Engineer: The target is a T9SS type A sorting domain-containing protein from an Aerophobetes bacterium: MRADLKVGLPAVAPALESLIVYPNPFKAAAGHSYITFEALTKEVTIRIFTLSGELVRKVELPFQYSWNWDLKNEQGEDVARGIYLYLVTNEAGEMRRGKIAVL

The starting nanobody, numbered sequentially along its chain, is: EVQLVESGGGVVQPGGSLRLSCVASRILFRLSPMAWYRQTPGNQRDWLATIFDDGETYYADSVKGRFTVSRDNAKNTVYLQMNSLRPEDTALYYCRDLLDDYWGQGTLVTVSS

The two are predicted to dock like this:
């Protein structure tokens, strides 16, 4: 029995190379509610920025396969339409980055 | 500990060109998006350009077509090539490491008519 691994939680990905971020573009008018970061490893940090480098959202996820961004900034406010940048890093030294369009 | 040092500022005539450099000390530079900003006295810093680790770039409308950002990851250096300079481009120019939010000390560009 493996009680020390939080029985019932899904396994995390072994590496960030499988990271998928969707939907992209995000379209509230199409009924989208979240942008999902899926296939996370353990000990992930996700940072979301505007193109001008303003930090929009930062989360630290110690053991979680996926995370849903509700399109809110650190103050709980909805983000504006535009292009956003994400950086996903982990304690193993991996990084993935990309762009998200919010319509 | 990361330090960013900008250089290449100076005095140039309108219509001229200038190339700024920003050298990062160490570690994770080749992974971090880097950005250029400028500031005039009494105003907020204005974003100019961002360049990603893979060379993808984005520009503010005010400088698109005139300024080009590039990077040399082997030298931990990011550049800003500024062409067709105008007096309103006179400012203190800064580079910034977006991953860890480090700023340089700035280099002054003066475009005098």

Analyst: All structures and outcomes here are computed rather than measured, with each change judged by how a model rates the predicted interface.

Engineer: The first step is L98R in CDR3, where the binder's Leu98 rests against the target's Gly53. What happens?

Analyst: Predicted affinity is lower, and the model finds no reliable pose. A charged side chain may be poorly suited to lying against this loop. The starting design remains the template, the best so far, on which each step builds.

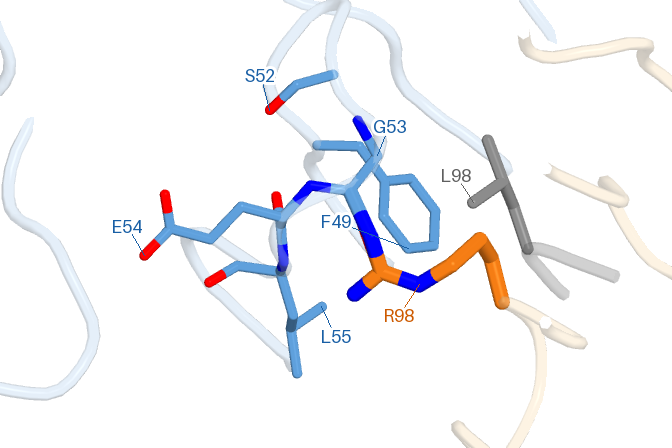
L98R near the target's Phe49, Ser52 and Gly53, with the old side chain gray, the new one orange and target residues blue. These views use one predicted model apiece and draw its polar contacts as dashes; the discussion ignores those that don't recur across predictions.

Engineer: What about S32L with L99V? The binder's Ser32 in CDR1 has no consistent contact, while Leu99 in CDR3 touches the target's Arg47 and Leu87.

Analyst: The pair is predicted to be harmful, leaving the binder's placement uncertain, so neither is kept. Valine may be too short to replace leucine, but the two effects cannot be separated.

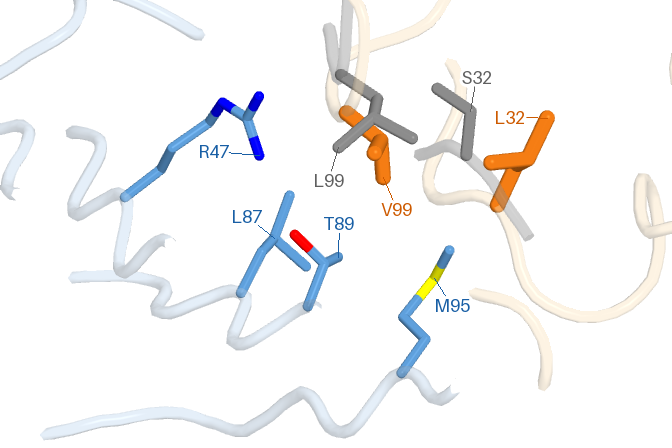
L99V and S32L with the target's Arg47, Leu87 and Met95.

Engineer: Next come P33I in CDR1 and F52L in CDR2. Pro33 lies against the target's Leu87, and Phe52 against its Leu85 and Arg97.

Analyst: Predicted binding is stronger, and both enter the template. Ile33 meets the target's Leu85 and Arg97, Leu52 keeps only Leu85, and the binder's Leu31 gains contact with Arg97. The two aliphatic side chains may share the surface around Leu85 more comfortably, though neither can take the credit alone.

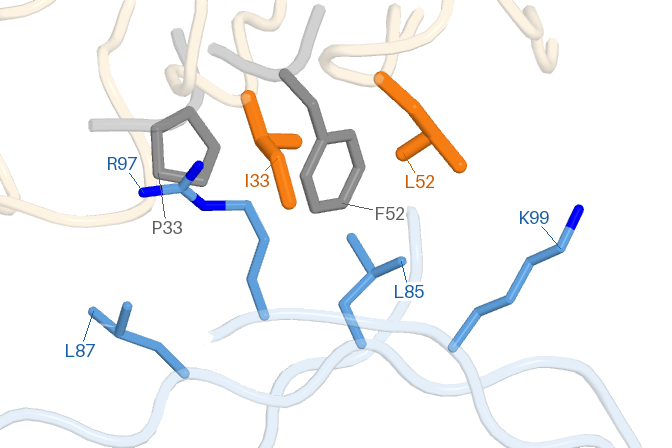
F52L and P33I with the target's Leu85, Leu87 and Arg97.

Engineer: With Ile33 now on the target's Leu85 and Arg97, what does I33Y do?

Analyst: Its predicted effect is positive, so Tyr33 is carried forward. It touches the same two residues, while the binder's Leu31 loses Arg97. A ring could cover these strand residues more broadly, but the contacts alone do not explain the gain.

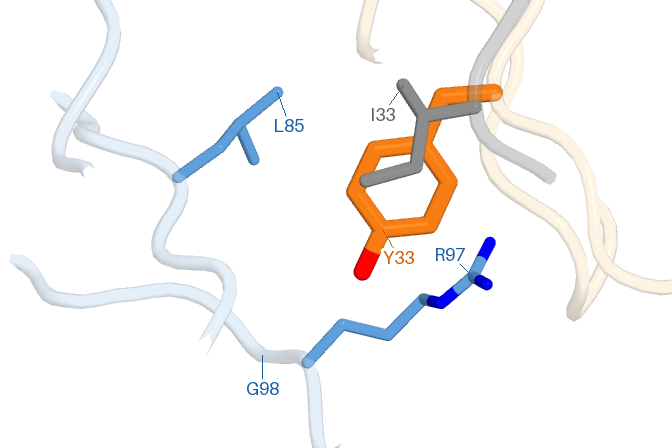
I33Y with the target's Leu85, Arg97 and Gly98.

Engineer: Now take Y58L in CDR2 with R96K in CDR3. Tyr58 touches the target's Leu51 and Ile83 and hydrogen-bonds to its Lys99. Arg96 lies against the target's Gly53 and hydrogen-bonds to its backbone.

Analyst: Predicted affinity is much lower, with no dependable pose, and the template stands. Leucine lacks tyrosine's ring and hydroxyl, and lysine keeps arginine's charge without its reach or hydrogen-bonding geometry. Either loss could be responsible.

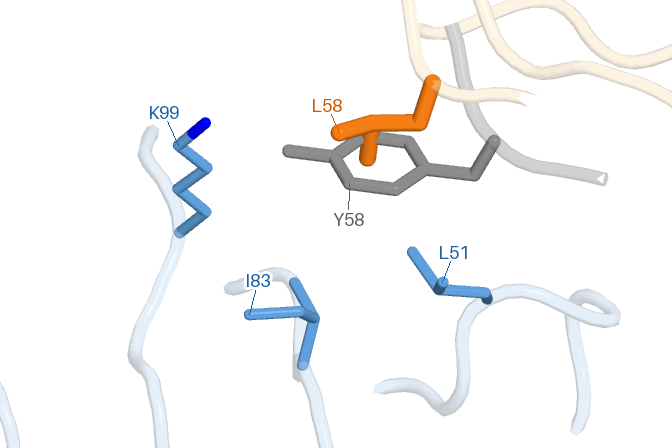
Y58L with the target's Leu51, Ile83 and Lys99.

Engineer: How about L52M, R96M and L98V together? Leu52 contacts the target's Leu85, while Arg96 and Leu98 both meet its Gly53, the arginine with a hydrogen bond.

Analyst: This combination is predicted to be very harmful and is discarded. The model cannot place the binder with confidence. Methionine cannot supply arginine's hydrogen bond and valine offers less surface, so the hold on the Gly53 loop may suffer twice, though no single cause is isolated.

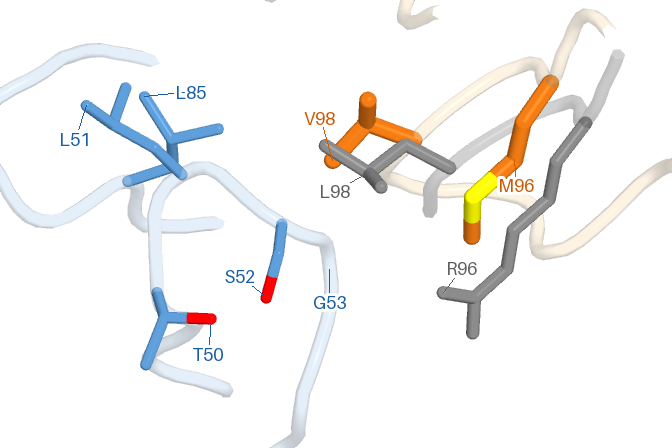
L98V and R96M with the target's Leu51, Ser52, Gly53 and Leu85.

Engineer: What of L99I alone? In this template, Leu99 sits against the target's Leu87.

Analyst: Binding is predicted to be weaker, so leucine stays. Ile99 still touches Leu87, and the binder's Leu31 regains the target's Arg97, so the contacts offer no clear explanation. Branching next to the backbone, a feature shared with the earlier valine, may fit poorly here.

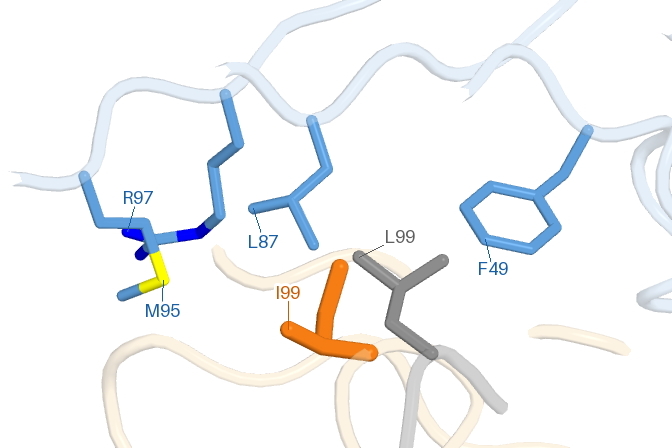
L99I with the target's Phe49, Leu87, Met95 and Arg97.

Engineer: Then there is L98F, replacing the leucine that touches the target's Gly53.

Analyst: That is predicted to be helpful, and it joins the template. Phe98 reaches the target's Phe49, Ser52 and Leu85 as well as Gly53, although the binder's framework Trp47 loses a hydrogen bond to the backbone of the target's Leu51. The ring probably bridges the loop and the neighboring hydrophobic strand residues, which leucine does not reach.

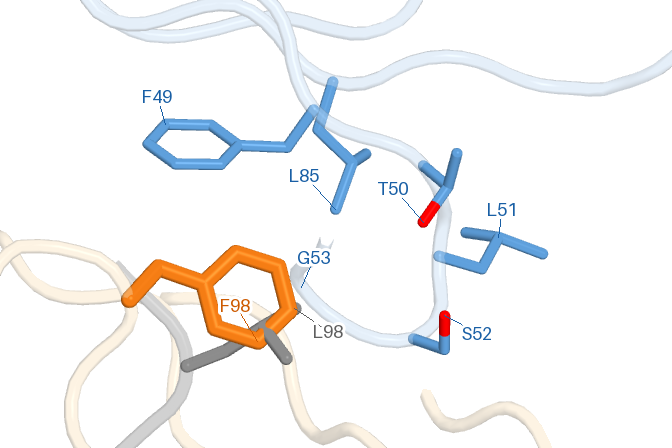
L98F with the target's Phe49, Ser52, Gly53 and Leu85.

Engineer: Consider L31F, Y33P and F98L. In CDR1, Leu31 touches the target's Met95 and bonds through its backbone to Arg97. Tyr33 covers the target's Leu85, Leu87 and Arg97 and hydrogen-bonds to the backbone of Tyr86 and Gly98. Phe98 has the contacts you just described.

Analyst: The predicted effect is strongly negative, no trustworthy pose emerges, and all three are dropped. Positions 33 and 98 return to their starting residues, undoing earlier gains, which plausibly accounts for some of the loss. The part played by Phe31 is unknown.

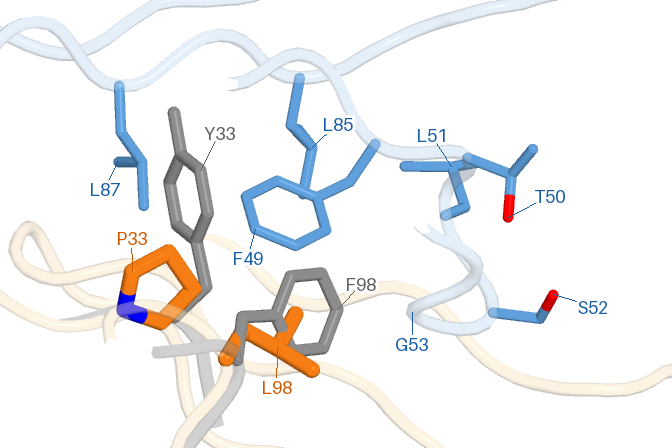
F98L and Y33P with the target's Phe49, Gly53, Leu85 and Leu87.

Engineer: And F98Q by itself, replacing the ring that spans the target's Phe49, Ser52, Gly53 and Leu85?

Analyst: Predicted binding is far weaker, so Phe98 stays. Gln98 keeps Gly53 and hydrogen-bonds to the backbone of the target's Leu51, but gives up the other three. Elsewhere, the binder's Trp47 regains its hydrogen bond and its Asp97 forms a salt bridge with the target's Arg97, while contacts from Leu31, Tyr33 and Asp53 are lost. The new polar interactions apparently cannot replace the aromatic packing.

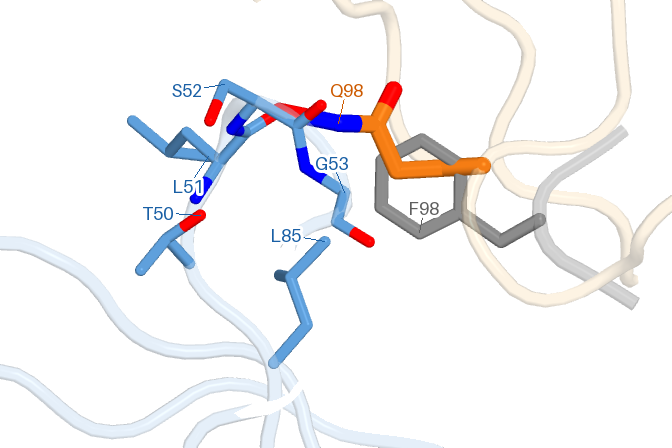
F98Q with the target's Leu51, Gly53 and Leu85, the old binder laid onto the new pose.

Engineer: The next step combines L31Y, Y33I and Y58W. Leu31 meets the target's Met95 and Arg97. Tyr33 covers Leu85, Leu87 and Arg97 and has its two hydrogen bonds to the target's backbone. Tyr58 touches the target's Leu51 and Ile83 and bonds to Lys99.

Analyst: Affinity is predicted to be higher, and all three go into the template. Tyr31 has no persistent contact, Ile33 keeps the packing without the hydrogen bonds, and Trp58 lies against the target's Leu51, Leu85 and Lys99. The binder's Asp54 gains a salt bridge to Arg97, while Asp53 stops packing against that arginine and Phe98 leaves the target's Ser52. The broad tryptophan ring may suit this largely hydrophobic patch, but the gain belongs to the set.

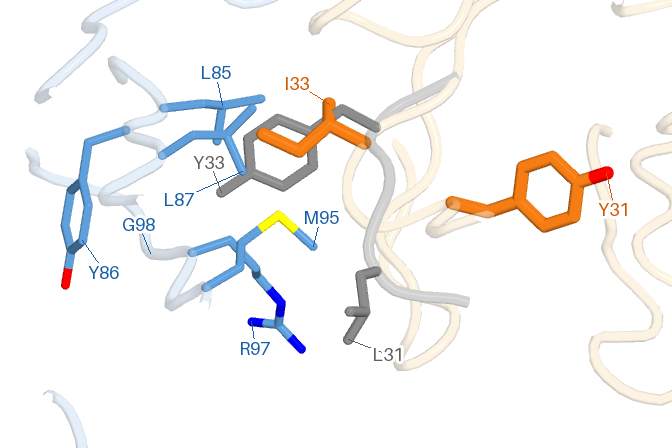
Y33I and L31Y with the target's Leu85, Leu87, Met95 and Arg97.

Engineer: What does D53A do? The binder's Asp53 in CDR2 forms a salt bridge with the target's Arg97.

Analyst: The predicted effect is negative, and aspartate is retained. Ala53 touches Arg97 but cannot pair with its charge, and the binder's Asp54 loses its salt bridge too. The two aspartates seem to hold the arginine together.

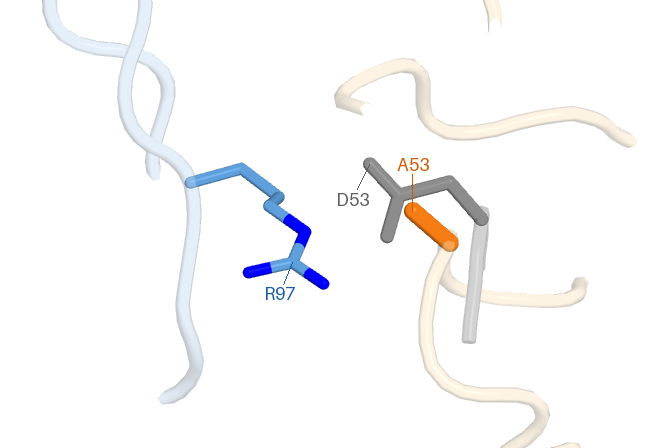
D53A with the target's Arg97.

Engineer: Also in CDR2, the binder's Thr50 hydrogen-bonds to the backbone of the target's Leu51. How does T50I fare?

Analyst: Predicted affinity falls sharply, and the model settles on no convincing pose. Isoleucine retains threonine's branching but is larger and has no hydroxyl, so it probably removes the bond and may crowd the loop. Thr50 stays.

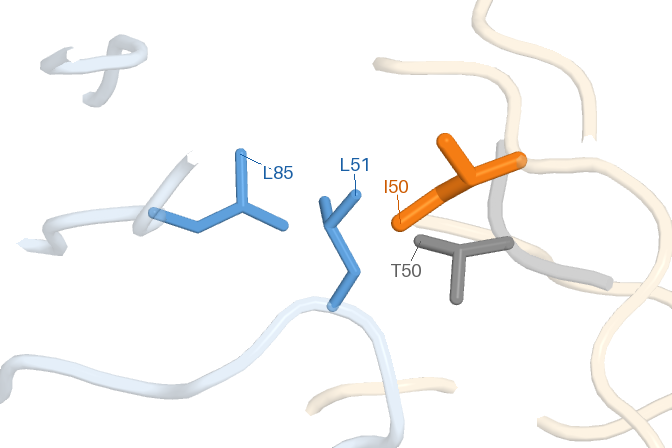
T50I with the target's Leu51 and Leu85.

Engineer: What about F98I? Phe98 currently rests on the target's Phe49 and Gly53.

Analyst: It is predicted to be very harmful, so the template is unchanged. Ile98 touches only Gly53, and the pose shifts. The binder's Leu99 picks up the target's Phe49 and Arg97, but Ile33 loses Leu87, Trp47 loses Leu51, and Asp53 loses its salt bridge. Together with the leucine, arginine and glutamine results, this suggests that the site favors a ring's reach and flat shape over hydrophobicity alone.

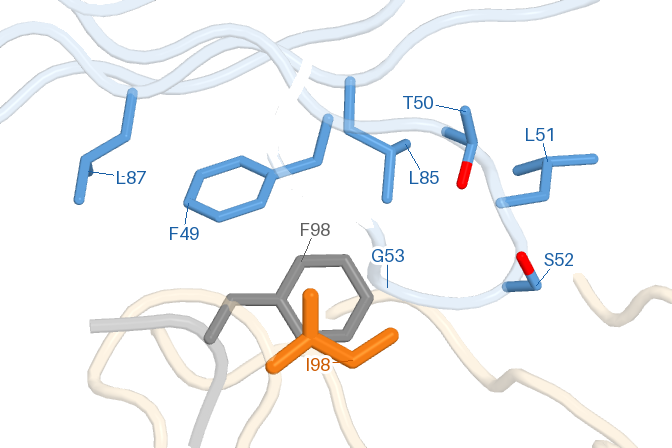
F98I with the target's Phe49, Leu51, Gly53 and Leu87.

Engineer: Take S32L, D53E and F98Q. Ser32 now touches the target's Arg97, Asp53 pairs with that same arginine, and Phe98 lies on its Phe49 and Gly53.

Analyst: Much weaker binding is predicted, without a reliable pose, and none is kept. F98Q alone has a large predicted cost in an earlier template and could explain this, so little can be inferred about Leu32 or Glu53.

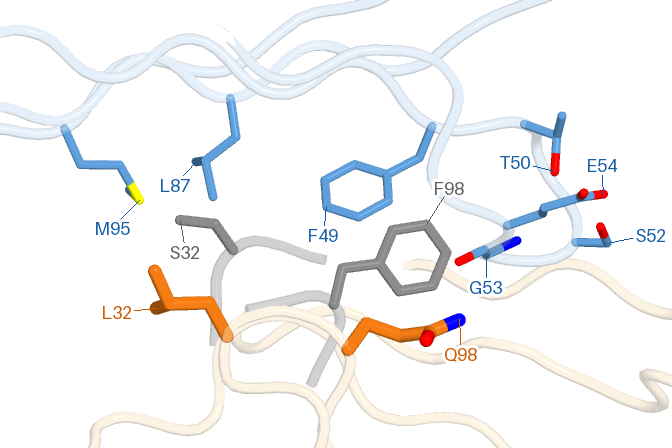
F98Q and S32L with the target's Phe49, Gly53, Leu87 and Met95.

Engineer: And L52A with R96Y? Leu52 contacts the target's Leu85, and Arg96 hydrogen-bonds to the backbone of its Gly53.

Analyst: The pair has a large negative predicted effect and leaves the pose unresolved, so it is set aside. Alanine probably falls short of Leu85, and tyrosine is unlikely to reproduce arginine's bond. Every replacement of Arg96 comes with a steep predicted loss, but always alongside other substitutions.

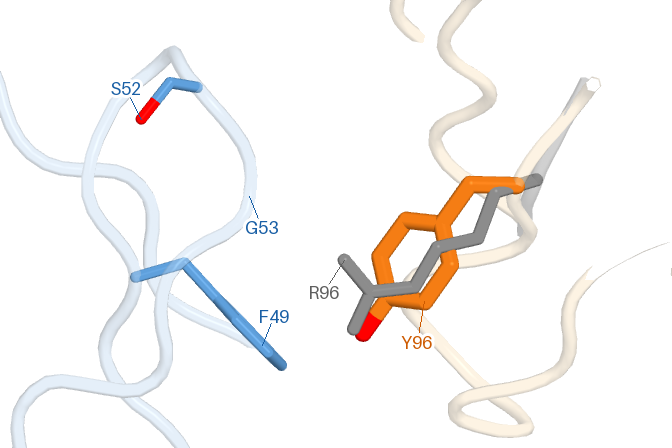
R96Y with the target's Phe49, Ser52 and Gly53.

Engineer: Which design is best overall?

Analyst: The one carrying L31Y, P33I, F52L, Y58W and L98F. Its modelled interface is confident, and its predicted binding is far stronger than the starting design's: EVQLVESGGGVVQPGGSLRLSCVASRILFRYSIMAWYRQTPGNQRDWLATILDDGETWYADSVKGRFTVSRDNAKNTVYLQMNSLRPEDTALYYCRDFLDDYWGQGTLVTVSS

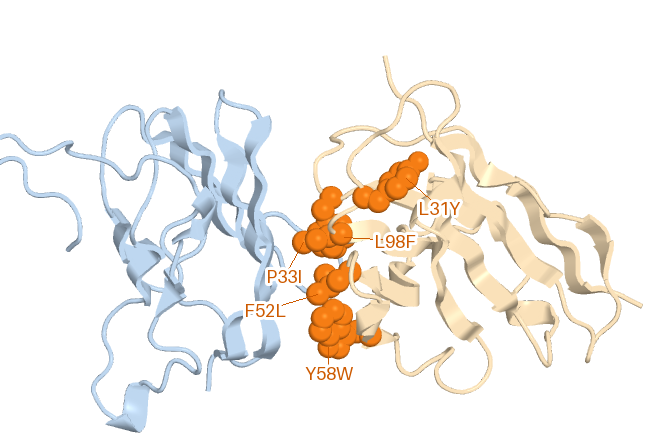
The whole final complex, with the target pale blue, the binder pale orange and the side chains that differ from the start as orange spheres.

Engineer: What does this target want from a binder?

Analyst: The predictions favor hydrophobic cover over the target's Phe49, Leu51, Leu85 and Leu87. On the binder, that means an aromatic ring at 98, isoleucine or tyrosine at 33, and leucine at 52 and 99. Tryptophan at 58 also fits, though its own contribution is not isolated.

They also favor hydrogen bonds to the backbone of the target's Leu51, Ser52 and Gly53, supplied by the binder's Thr50, Tyr37 and Arg96, respectively, with framework Trp47 lying against the same loop. Acidic side chains complete the modelled interface: the binder's Asp53 and Asp54 pair with the target's Arg97, and its Glu56 with Lys99.

The changes to avoid, by these predictions, are aliphatic, polar or charged replacements for Phe98, branching next to the backbone at 99, and loss of the hydroxyl at 50 or the charge at 53. Replacing Arg96 also looks risky, on less direct evidence.